# Fitting a minibinder to a DUF4188 protein

The binder covers a surface where helices, strands and connecting loops present hydrophobic side chains bordered by arginines. This surface belongs to a DUF4188 domain-containing protein from Nocardioidaceae, and the 82-residue minibinder meets it mainly through helix 3. All structures and outcomes here are model predictions, untested by experiment.

Target sequence: MAMSTTSTSTTAGPPAYRGAADAAPSGVRGGALSADVGEDEVVLFVIGMRVNRLRRVRSWTYVARQMPAMLRELAALPDSPLLAFRSWWSGRDVMVTQVWRSAEELGRFARDQDHPHATAWREFNRRIAASADVGIWHETYVVRADQVESLYGNMPPIGLGAAYGLVPAGTRRATAAVRRVHGAAGDHALGQLD

Starting design: DDPLTLESMKVGLSIFKDSHKTFKEAGDKEKADMYKSSVDELEEAIKKAEKGEDYDEEKIKQIVSFAIYALMETEIFKIQTQ

Structure prediction before any mutation:
């Protein structure tokens, strides 16, 4: 209570989405917000694994450790191209969603033979080729900024919001994606959520 | 066929113990409690398995597969807090 109540800021998050004076829990951004993606392309990389055989512990522990090792390498870079990531789990599957600065940088990182991840990548491919103990997949999306629509209601920053920051819904101009979801009136609707 | 083995349960338990300790020391009660629950479930299942007693194998398989996420989350947390 004390820290938040001593702020002299006159700007608060959007009031209308929730309508109430409820203070959000720690880490949660109250109100209706959108990711401030700008005008550049947005790069989303989704990579996952599935444990097909739980008894093959060496297989799945090896594969599961490769993502943290890669993230350590990226975190050590002074200007990392990885803008945000989040891990997800369901059943036998783990998935990491990643927001990258550019597709070129993602591709360069994946192909770079001088980093420790290249050795891990070669062993990873060998294991996938040798047995069905673990499955792996990934998808890369390169999306124009005007194809992006986002809305965060009472959420901590995740995904594009973590990568680009959050602004009141309706601060962004109407985009093709906003118009597809909300029609021509969508600009006004998002603005009302402010 | 993918029978649940004692080795996989023990590896999962080791992972969850590290996760529990990590988030307990970080003051993250919600995550610490979540991983403690997995520790308790696996300890009970391992005890039963060592005695030849029945346990809910499908439930324990799901808990062991959750260890994959726990391993990733815990190692990522350690990287981010160095």
């Amino acid at each position: 209570m004390a820290m938040s109540t001593t702020s002299t800021s006159t700007t608060a998050g959007p009031p209308a989405y929730r309508g109430a004076a409820d203070a959000a829990p720690s880490g949660v951004r109250g109100g209706a917000l959108s990711a401030d993606v700008g005008e550049d392309e947005v790069v989303l990389f989704v990579i996952g694994m599935r444990v097909n055989r739980l008894r093959r512990v060496r297989s799945w522990t090896y594969v599961a450790r490769q993502m943290p090792a890669m993230l350590r390498e990226l975190a050590a870079l002074p200007d990392s191209p990885l803008l945000a990531f989040r891990s997800w789990w369901s059943g036998r599957d783990v998935m990491v969603t990643q927001v990258w600065r550019s597709a070129e940088e993602l591709g360069r990182f994946a192909r770079d033979q001088d980093h420790p991840h290249a050795t891990a990548w070669r062993e990873f491919n060998r294991r996938i080729a040798a047995s069905a103990d673990v499955g792996i997949w990934h998808e890369t999306y390169v999306v124009r900024a005007d194809q992006v629509e986002s809305l965060y209601g009472n959420m901590p920053p995740i995904g594009l919001g973590a990568a680009y920051g959050l602004v009141p819904a309706g601060t962004r101009r109407a985009t093709a994606a906003v118009r597809r979801v909300h029609g021509a009136a969508g600009d006004h609707a998002l603005g009302q959520l402010d | 066929d993918d029978p649940l083995t004692l080795e996989s349960m023990k590896v999962g338990l080791s992972i969850f113990k590290d996760s529990h300790k990590t988030f307990k020391e970080a003051g993250d009660k919600e995550k610490a409690d979540m991983y403690k629950s997995s520790v308790d479930e696996l300890e009970e299942a391992i005890k039963k398995a060592e005695k030849g007693e029945d346990y809910d194998e499908e439930k324990i398989k799901q808990i062991v597969s959750f260890a994959i996420y726990a391993l990733m989350e815990t190692e990522i947390f350690k990287i981010q807090t160095q």

Each round mutates the parent, the best design so far, and is judged against it. Mutations always refer to the binder.

## 1. Lys61Gln, Tyr69Leu and Gln80Glu

On helix 3, Lys61 touches target Leu54, Tyr69 lies across target Ser87, Trp88 and Trp89, and Gln80 grazes target Phe85. What happens when all three change?

Predicted binding is weaker, and the parent stays. Positions 61 and 80 keep their partners, while Leu69 reaches only Trp89. Reduced strand coverage may contribute, but the two charge changes could matter too.

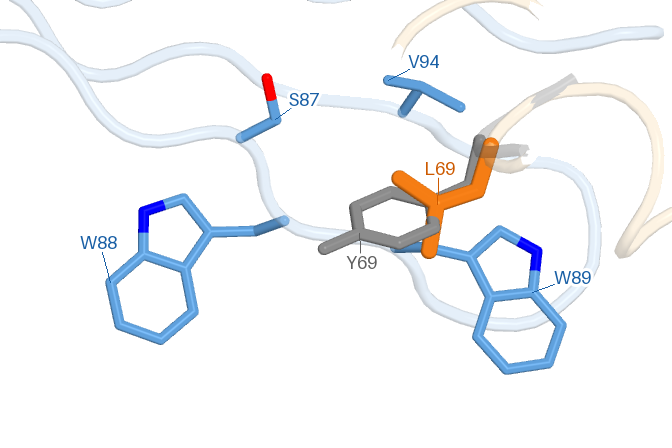
Tyr69Leu, with the old side chain gray, the new one orange, and target Ser87, Trp88, Trp89 and Val94 blue. Dashes in these pictures mark polar contacts in a single prediction; the text goes by what most predictions agree on, which may be fewer bonds.

## 2. Tyr69His and Glu75Ala

Tyr69 covers the target's Trp89 strand, and Glu75 rests on target Pro68. How do smaller side chains fare?

They are predicted to be tolerated, without a gain, and are not kept. His69 touches only Trp89, Ala75 still meets Pro68, and binder Ile76 picks up target Ser87. The tyrosine's full reach appears dispensable here.

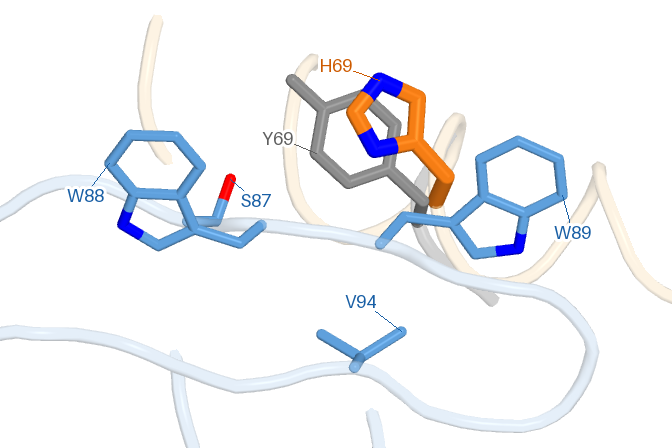
Tyr69His beside target Ser87, Trp88, Trp89 and Val94.

## 3. Val11Arg

Val11, on helix 1, sits against target Val57. What does a long, charged side chain do there?

The variant scores level with the parent, which stays. Arg11 retains Val57 and adds target Trp60, perhaps because its hydrocarbon stem can stand in for valine.

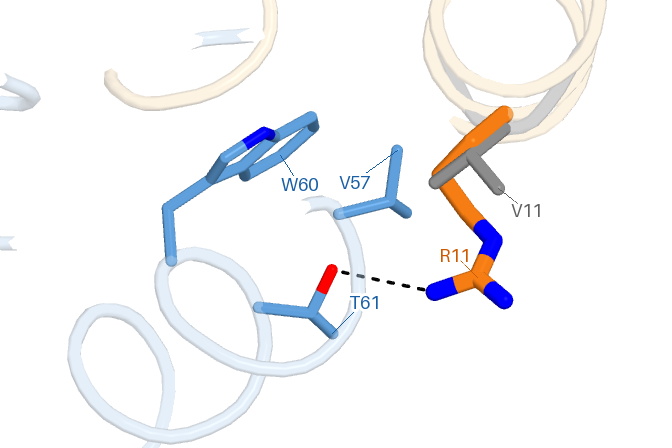
Val11Arg near target Val57, Trp60 and Thr61.

## 4. Ser65Asp, Ile68Lys and Glu75Tyr

Ser65 skims target Leu54, Trp89, Gly91 and Arg92. Ile68 nestles among target Met49, Val51, Trp60 and Val94, and Glu75 meets target Pro68. How does the interface respond to this trio?

It is strongly disfavored by the calculation and dropped. The binder cannot be placed reliably, so its new contacts are unknown. A plausible cause is the cost of burying lysine's charge in a hydrophobic patch, though no mutation is isolated.

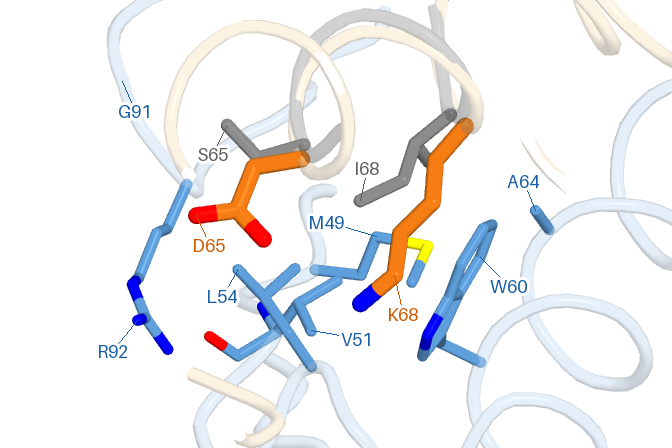
Ile68Lys and Ser65Asp laid onto the parent's pose, near target Met49, Val51, Leu54, Trp60 and Arg92.

## 5. Tyr69Arg and Met72Ile

Tyr69 lines the Trp89 strand of the target, and Met72, a turn away, touches target Met67, Pro68 and Val94. What follows from a charge at one site and a branched side chain at the other?

Predicted binding is about unchanged, so the parent remains. Arg69 keeps only Trp89, while Ile72 trades Met67 for target Ala64. Keeping position 72 hydrophobic may preserve enough packing.

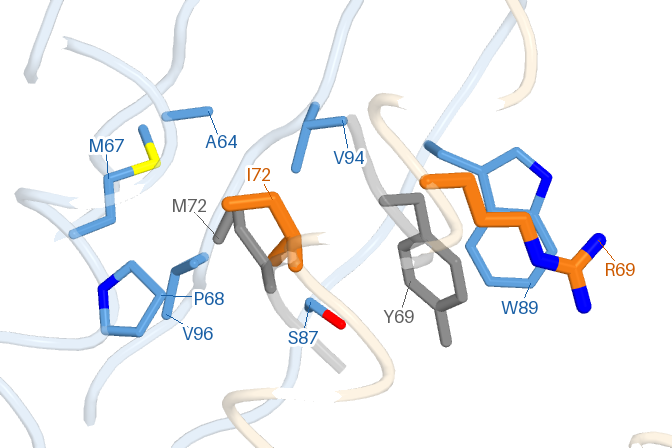
Met72Ile and Tyr69Arg with target Ala64, Met67, Pro68, Trp89 and Val94.

## 6. Asp2Trp, Ser8Trp and Phe66Ile

Asp2, in the opening loop, touches target Arg53, hydrogen-bonds to the target backbone at Leu54 and Arg55, and forms a salt bridge with target Arg92. Ser8 brushes target Leu54 and Val57, and Phe66 leans on target Trp89. What comes of two tryptophans and an isoleucine?

The variant scores far below the parent and is discarded. Trp2 touches only Leu54, and Ile66 has no lasting contact. Trp8 hydrogen-bonds to the Leu54 backbone and spreads over target Arg55, Val57 and Trp60, while binder Ile15 loses Trp60. Losing the aspartate's polar anchoring is one likely cost.

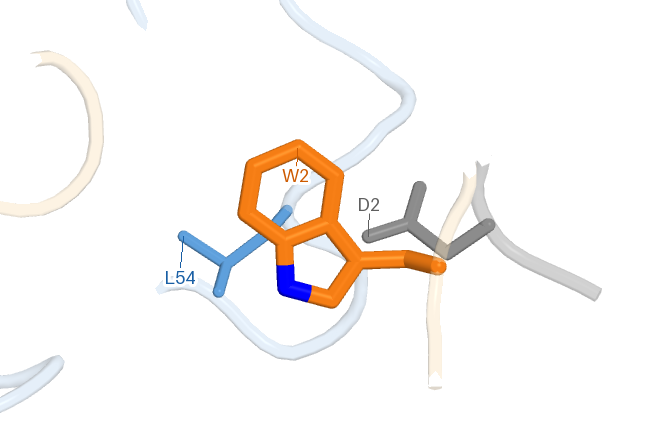
Asp2Trp beside target Leu54, with the old binder laid onto the new pose.

## 7. Ile79Phe

Near the end of helix 3, Ile79 contacts target Pro68 and Arg72. How does an aromatic ring compare?

It outperforms the isoleucine in silico, and this variant becomes the parent. Phe79 meets target Leu71, Arg72, Ala75 and Phe85. This lone mutation earns the credit, probably because the broad ring bridges a target helix and the neighboring strand.

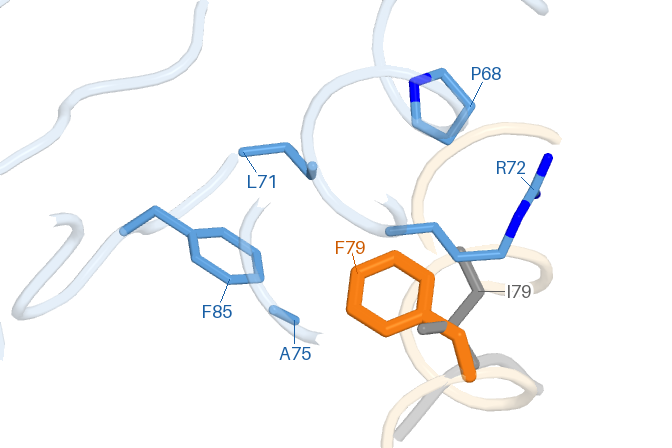
Ile79Phe among target Pro68, Leu71, Arg72, Ala75 and Phe85.

## 8. Ile68Leu, Tyr69Met and Ile76Met

Ile68 occupies the patch around target Val51 and Trp60, Tyr69 covers the target's Trp89 strand, and Ile76 touches target Leu71 and Phe85. Does shape matter when every replacement is hydrophobic?

Here predicted binding is much weaker, and the parent stays. Leu68 leaves Val51 and reaches target Trp89, Arg92 and Asp93. Met69 holds only Trp89, and Met76 adds target Pro68. Leucine may seat the helix differently, but the contacts do not clearly explain so large a drop.

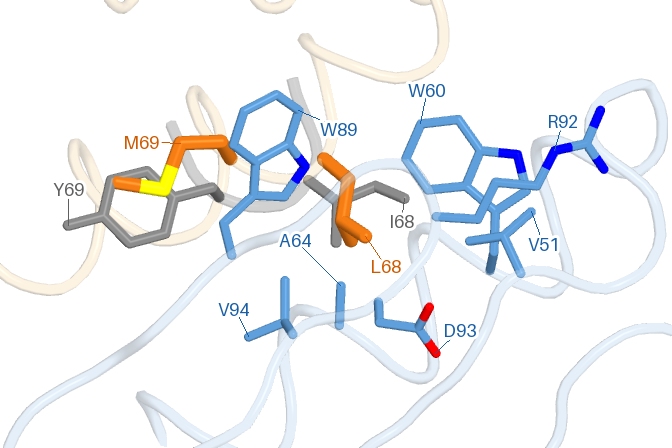
Ile68Leu and Tyr69Met with target Val51, Trp60, Trp89, Arg92, Asp93 and Val94.

## 9. Ser65Asn, Tyr69Arg and Ile76Val

In this parent, Ser65 touches target Arg92, Tyr69 spans target Ser87 to Trp89, and Ile76 meets target Leu71 and Phe85. Where does this combination land?

It scores below the parent and is set aside. Asn65 makes only glancing contacts, Arg69 keeps just Trp89, and Val76 loses target Leu71. Since Arg69 is tolerated in round 5, suspicion falls more on the asparagine or the shorter valine.

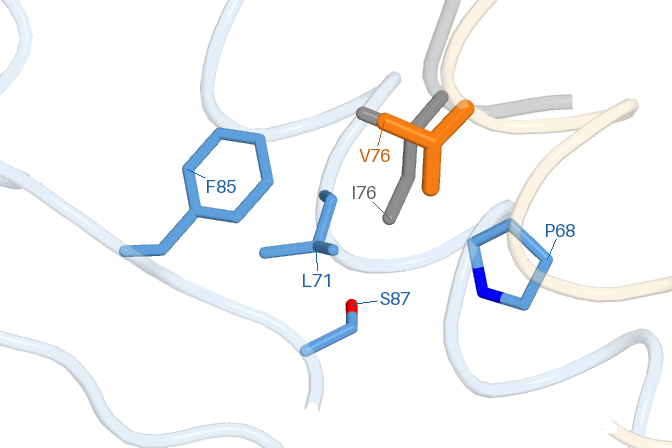
Ile76Val near target Pro68, Leu71, Phe85 and Ser87.

## 10. Val11Thr and Ser65Tyr

Val11 rests on target Val57, and Ser65 on target Arg92. What is the effect of a polar counterpart to valine and a much larger residue at 65?

The pair is predicted to be advantageous, and both mutations enter the parent. Tyr65 lies against target Val51, Leu54, Gly91 and Arg92 and hydrogen-bonds to Arg92, while Thr11 adds target Trp60. The ring plausibly fills space between two target loops, though threonine may share the credit.

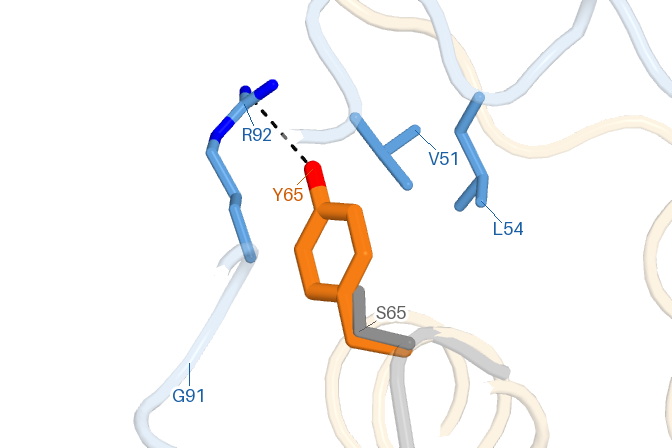
Ser65Tyr with target Val51, Leu54, Gly91 and Arg92.

## 11. Tyr65Arg, Phe66Leu and Leu71Tyr

Tyr65 sits between the target's Leu54 and Arg92 loops, Phe66 touches target Trp89, and binder Leu71 meets target Ala64 and Arg65. How does replacing all three turn out?

The variant underperforms by a wide margin in silico and is dropped. The new arginine loses target Val51 and the hydrogen bond to Arg92, and its positive charge beside that residue is probably repulsive. Leu66 keeps Trp89, and Tyr71 touches target Arg65 and Pro68.

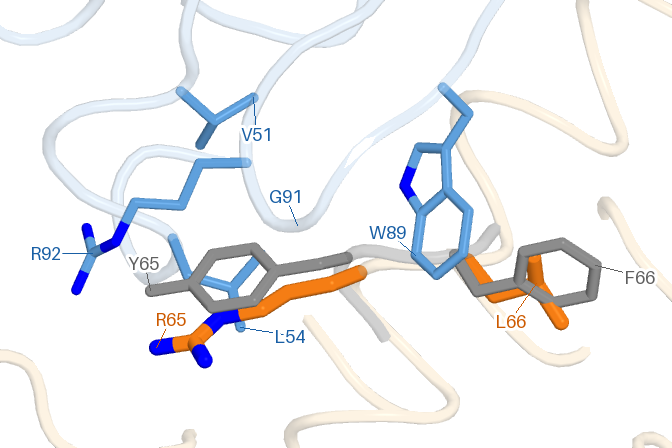
Tyr65Arg and Phe66Leu beside target Val51, Leu54, Trp89, Gly91 and Arg92.

## 12. Tyr65Met and Gln80Phe

Tyr65 reaches target Val51 and hydrogen-bonds to target Arg92, whereas Gln80 hardly meets target Phe85. What do two nonpolar replacements bring?

They are disfavored by the calculation and not kept. Met65 gains a backbone hydrogen bond to target Trp89 but gives up Val51 and the bond to Arg92. Phe80 settles on target Ala75 and Phe85, while binder Phe79 loses target Leu71. The losses at either site may outweigh the added contacts.

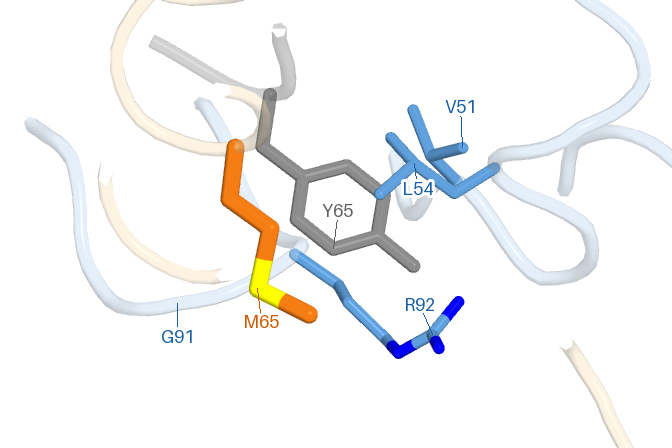
Tyr65Met near target Val51, Leu54, Gly91 and Arg92.

## 13. Phe66Met and Tyr69Phe

Phe66 and Tyr69 both touch target Trp89, and Tyr69 also covers target Ser87 and Trp88. What if one loses its ring and the other its hydroxyl?

The calculation shows no clear preference, so the parent stays. Both residues keep their partners, suggesting that nonpolar packing suffices here.

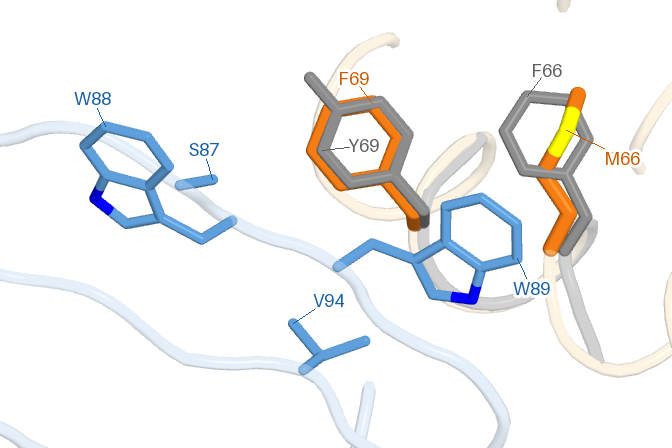
Tyr69Phe and Phe66Met against target Ser87, Trp88, Trp89 and Val94.

## 14. Tyr65Ser and Gln80Pro

Tyr65 contacts target Val51, Leu54, Gly91 and Arg92, and Gln80 skims target Phe85. What happens when serine returns, together with a proline near the helix end?

The pair is predicted to be damaging and is discarded. Ser65 touches only Arg92, without the hydrogen bond, and Pro80 has no stable contact. Losing the ring is a likely cause, but proline may also disturb the helix, as binder Phe79 loses target Ala75.

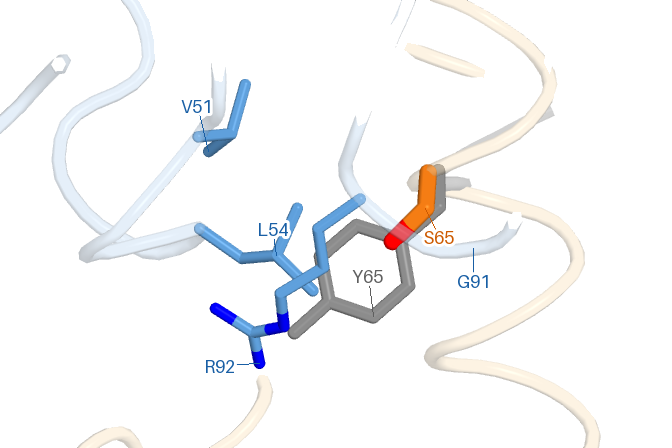
Tyr65Ser with target Val51, Leu54, Gly91 and Arg92.

## 15. Tyr69Phe

Tyr69 lies along target Ser87, Trp88 and Trp89. Does its hydroxyl matter when nothing else changes?

Predicted binding stays about the same, and the parent is retained. Phe69 covers the same residues, so the hydroxyl appears to contribute little.

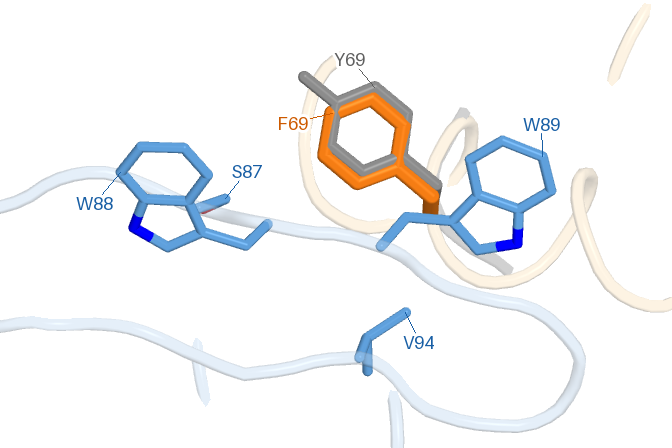
Tyr69Phe beside target Ser87, Trp88, Trp89 and Val94.

## 16. Ser8Ala, Ile68Ala and Gln80Met

Ser8 lightly touches target Leu54 and Val57, and Gln80 grazes target Phe85. Ile68 contacts target Met49, Val51, Trp60 and Val94. How do two alanines and a methionine fare?

The variant scores above the parent and replaces it. Ala8 rests on Leu54, Ala68 keeps only Trp60, and Met80 makes no persistent contact. Binder Ala67, Tyr69 and Leu71 gain target Trp60, Val94 and Thr61, respectively. A small residue at 68 may let the helix settle differently, and alanine favors helices, but the three contributions cannot be separated.

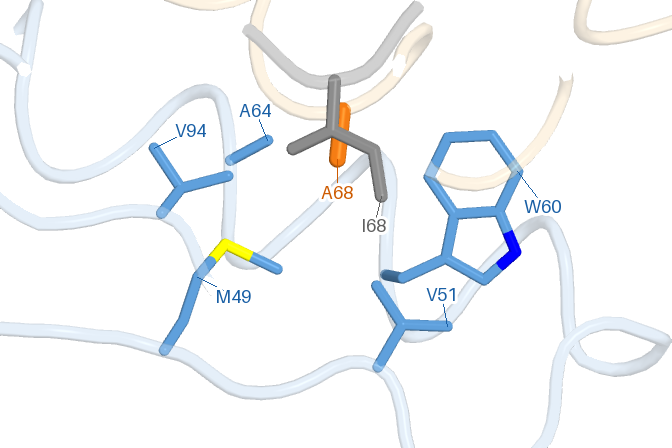
Ile68Ala among target Met49, Val51, Trp60, Ala64 and Val94.

## 17. Leu71Ala

Binder Leu71 lies against target Thr61, Ala64 and Arg65. What does trimming it do?

The mutation is predicted to be tolerated, with no advantage, and is not carried forward. Ala71 only brushes target Ala64 and Arg65, while binder Met72 and Glu75 lose target Ser87 and Pro68, respectively. These contacts seem to add little on balance.

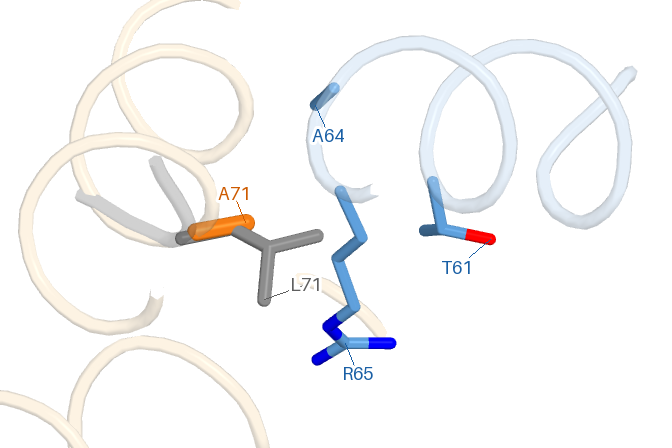
Leu71Ala near target Thr61, Ala64 and Arg65.

## What this target wants from a binder

The best design comes from round 16. It carries Ser8Ala, Val11Thr, Ser65Tyr, Ile68Ala, Ile79Phe and Gln80Met, scores far above the start, and has a confidently predicted interface.

Final design: DDPLTLEAMKTGLSIFKDSHKTFKEAGDKEKADMYKSSVDELEEAIKKAEKGEDYDEEKIKQIVYFAAYALMETEIFKFMTQ

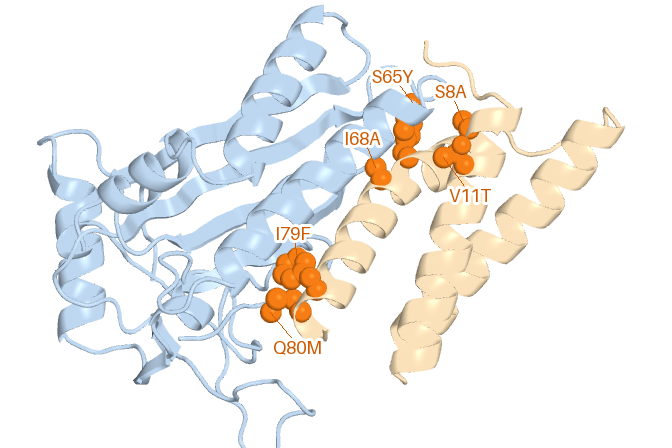
The final complex, with the target pale blue, the binder pale orange, and side chains that differ from the start as orange spheres.

The predictions favor a largely hydrophobic face on helix 3, with aromatic residues at 65 and 79. Phe79, beside target Leu71 and Arg72, has the cleanest support. Tyr65, which meets target Val51 and Leu54 and hydrogen-bonds to target Arg92, is never varied alone, but every variant that replaces it scores lower.

Between them, the favored design has alanine at 68 against target Trp60, methionine at 72 against target Met67 and Val94, and isoleucine at 76 against target Leu71 and Phe85. Outside this helix, it keeps small residues at 8 and 11 and an acidic Asp2 paired with target Arg92. Binder positions 11, 66, 69, 71, 72 and 75 each accept at least one alternative with little predicted change.

The calculation disfavors combinations that put a charge at 65, place lysine or leucine at 68, change Ile76 to valine or methionine, or exchange Asp2 for tryptophan. Each of these warnings comes from mutations made together, so none is established for a single residue.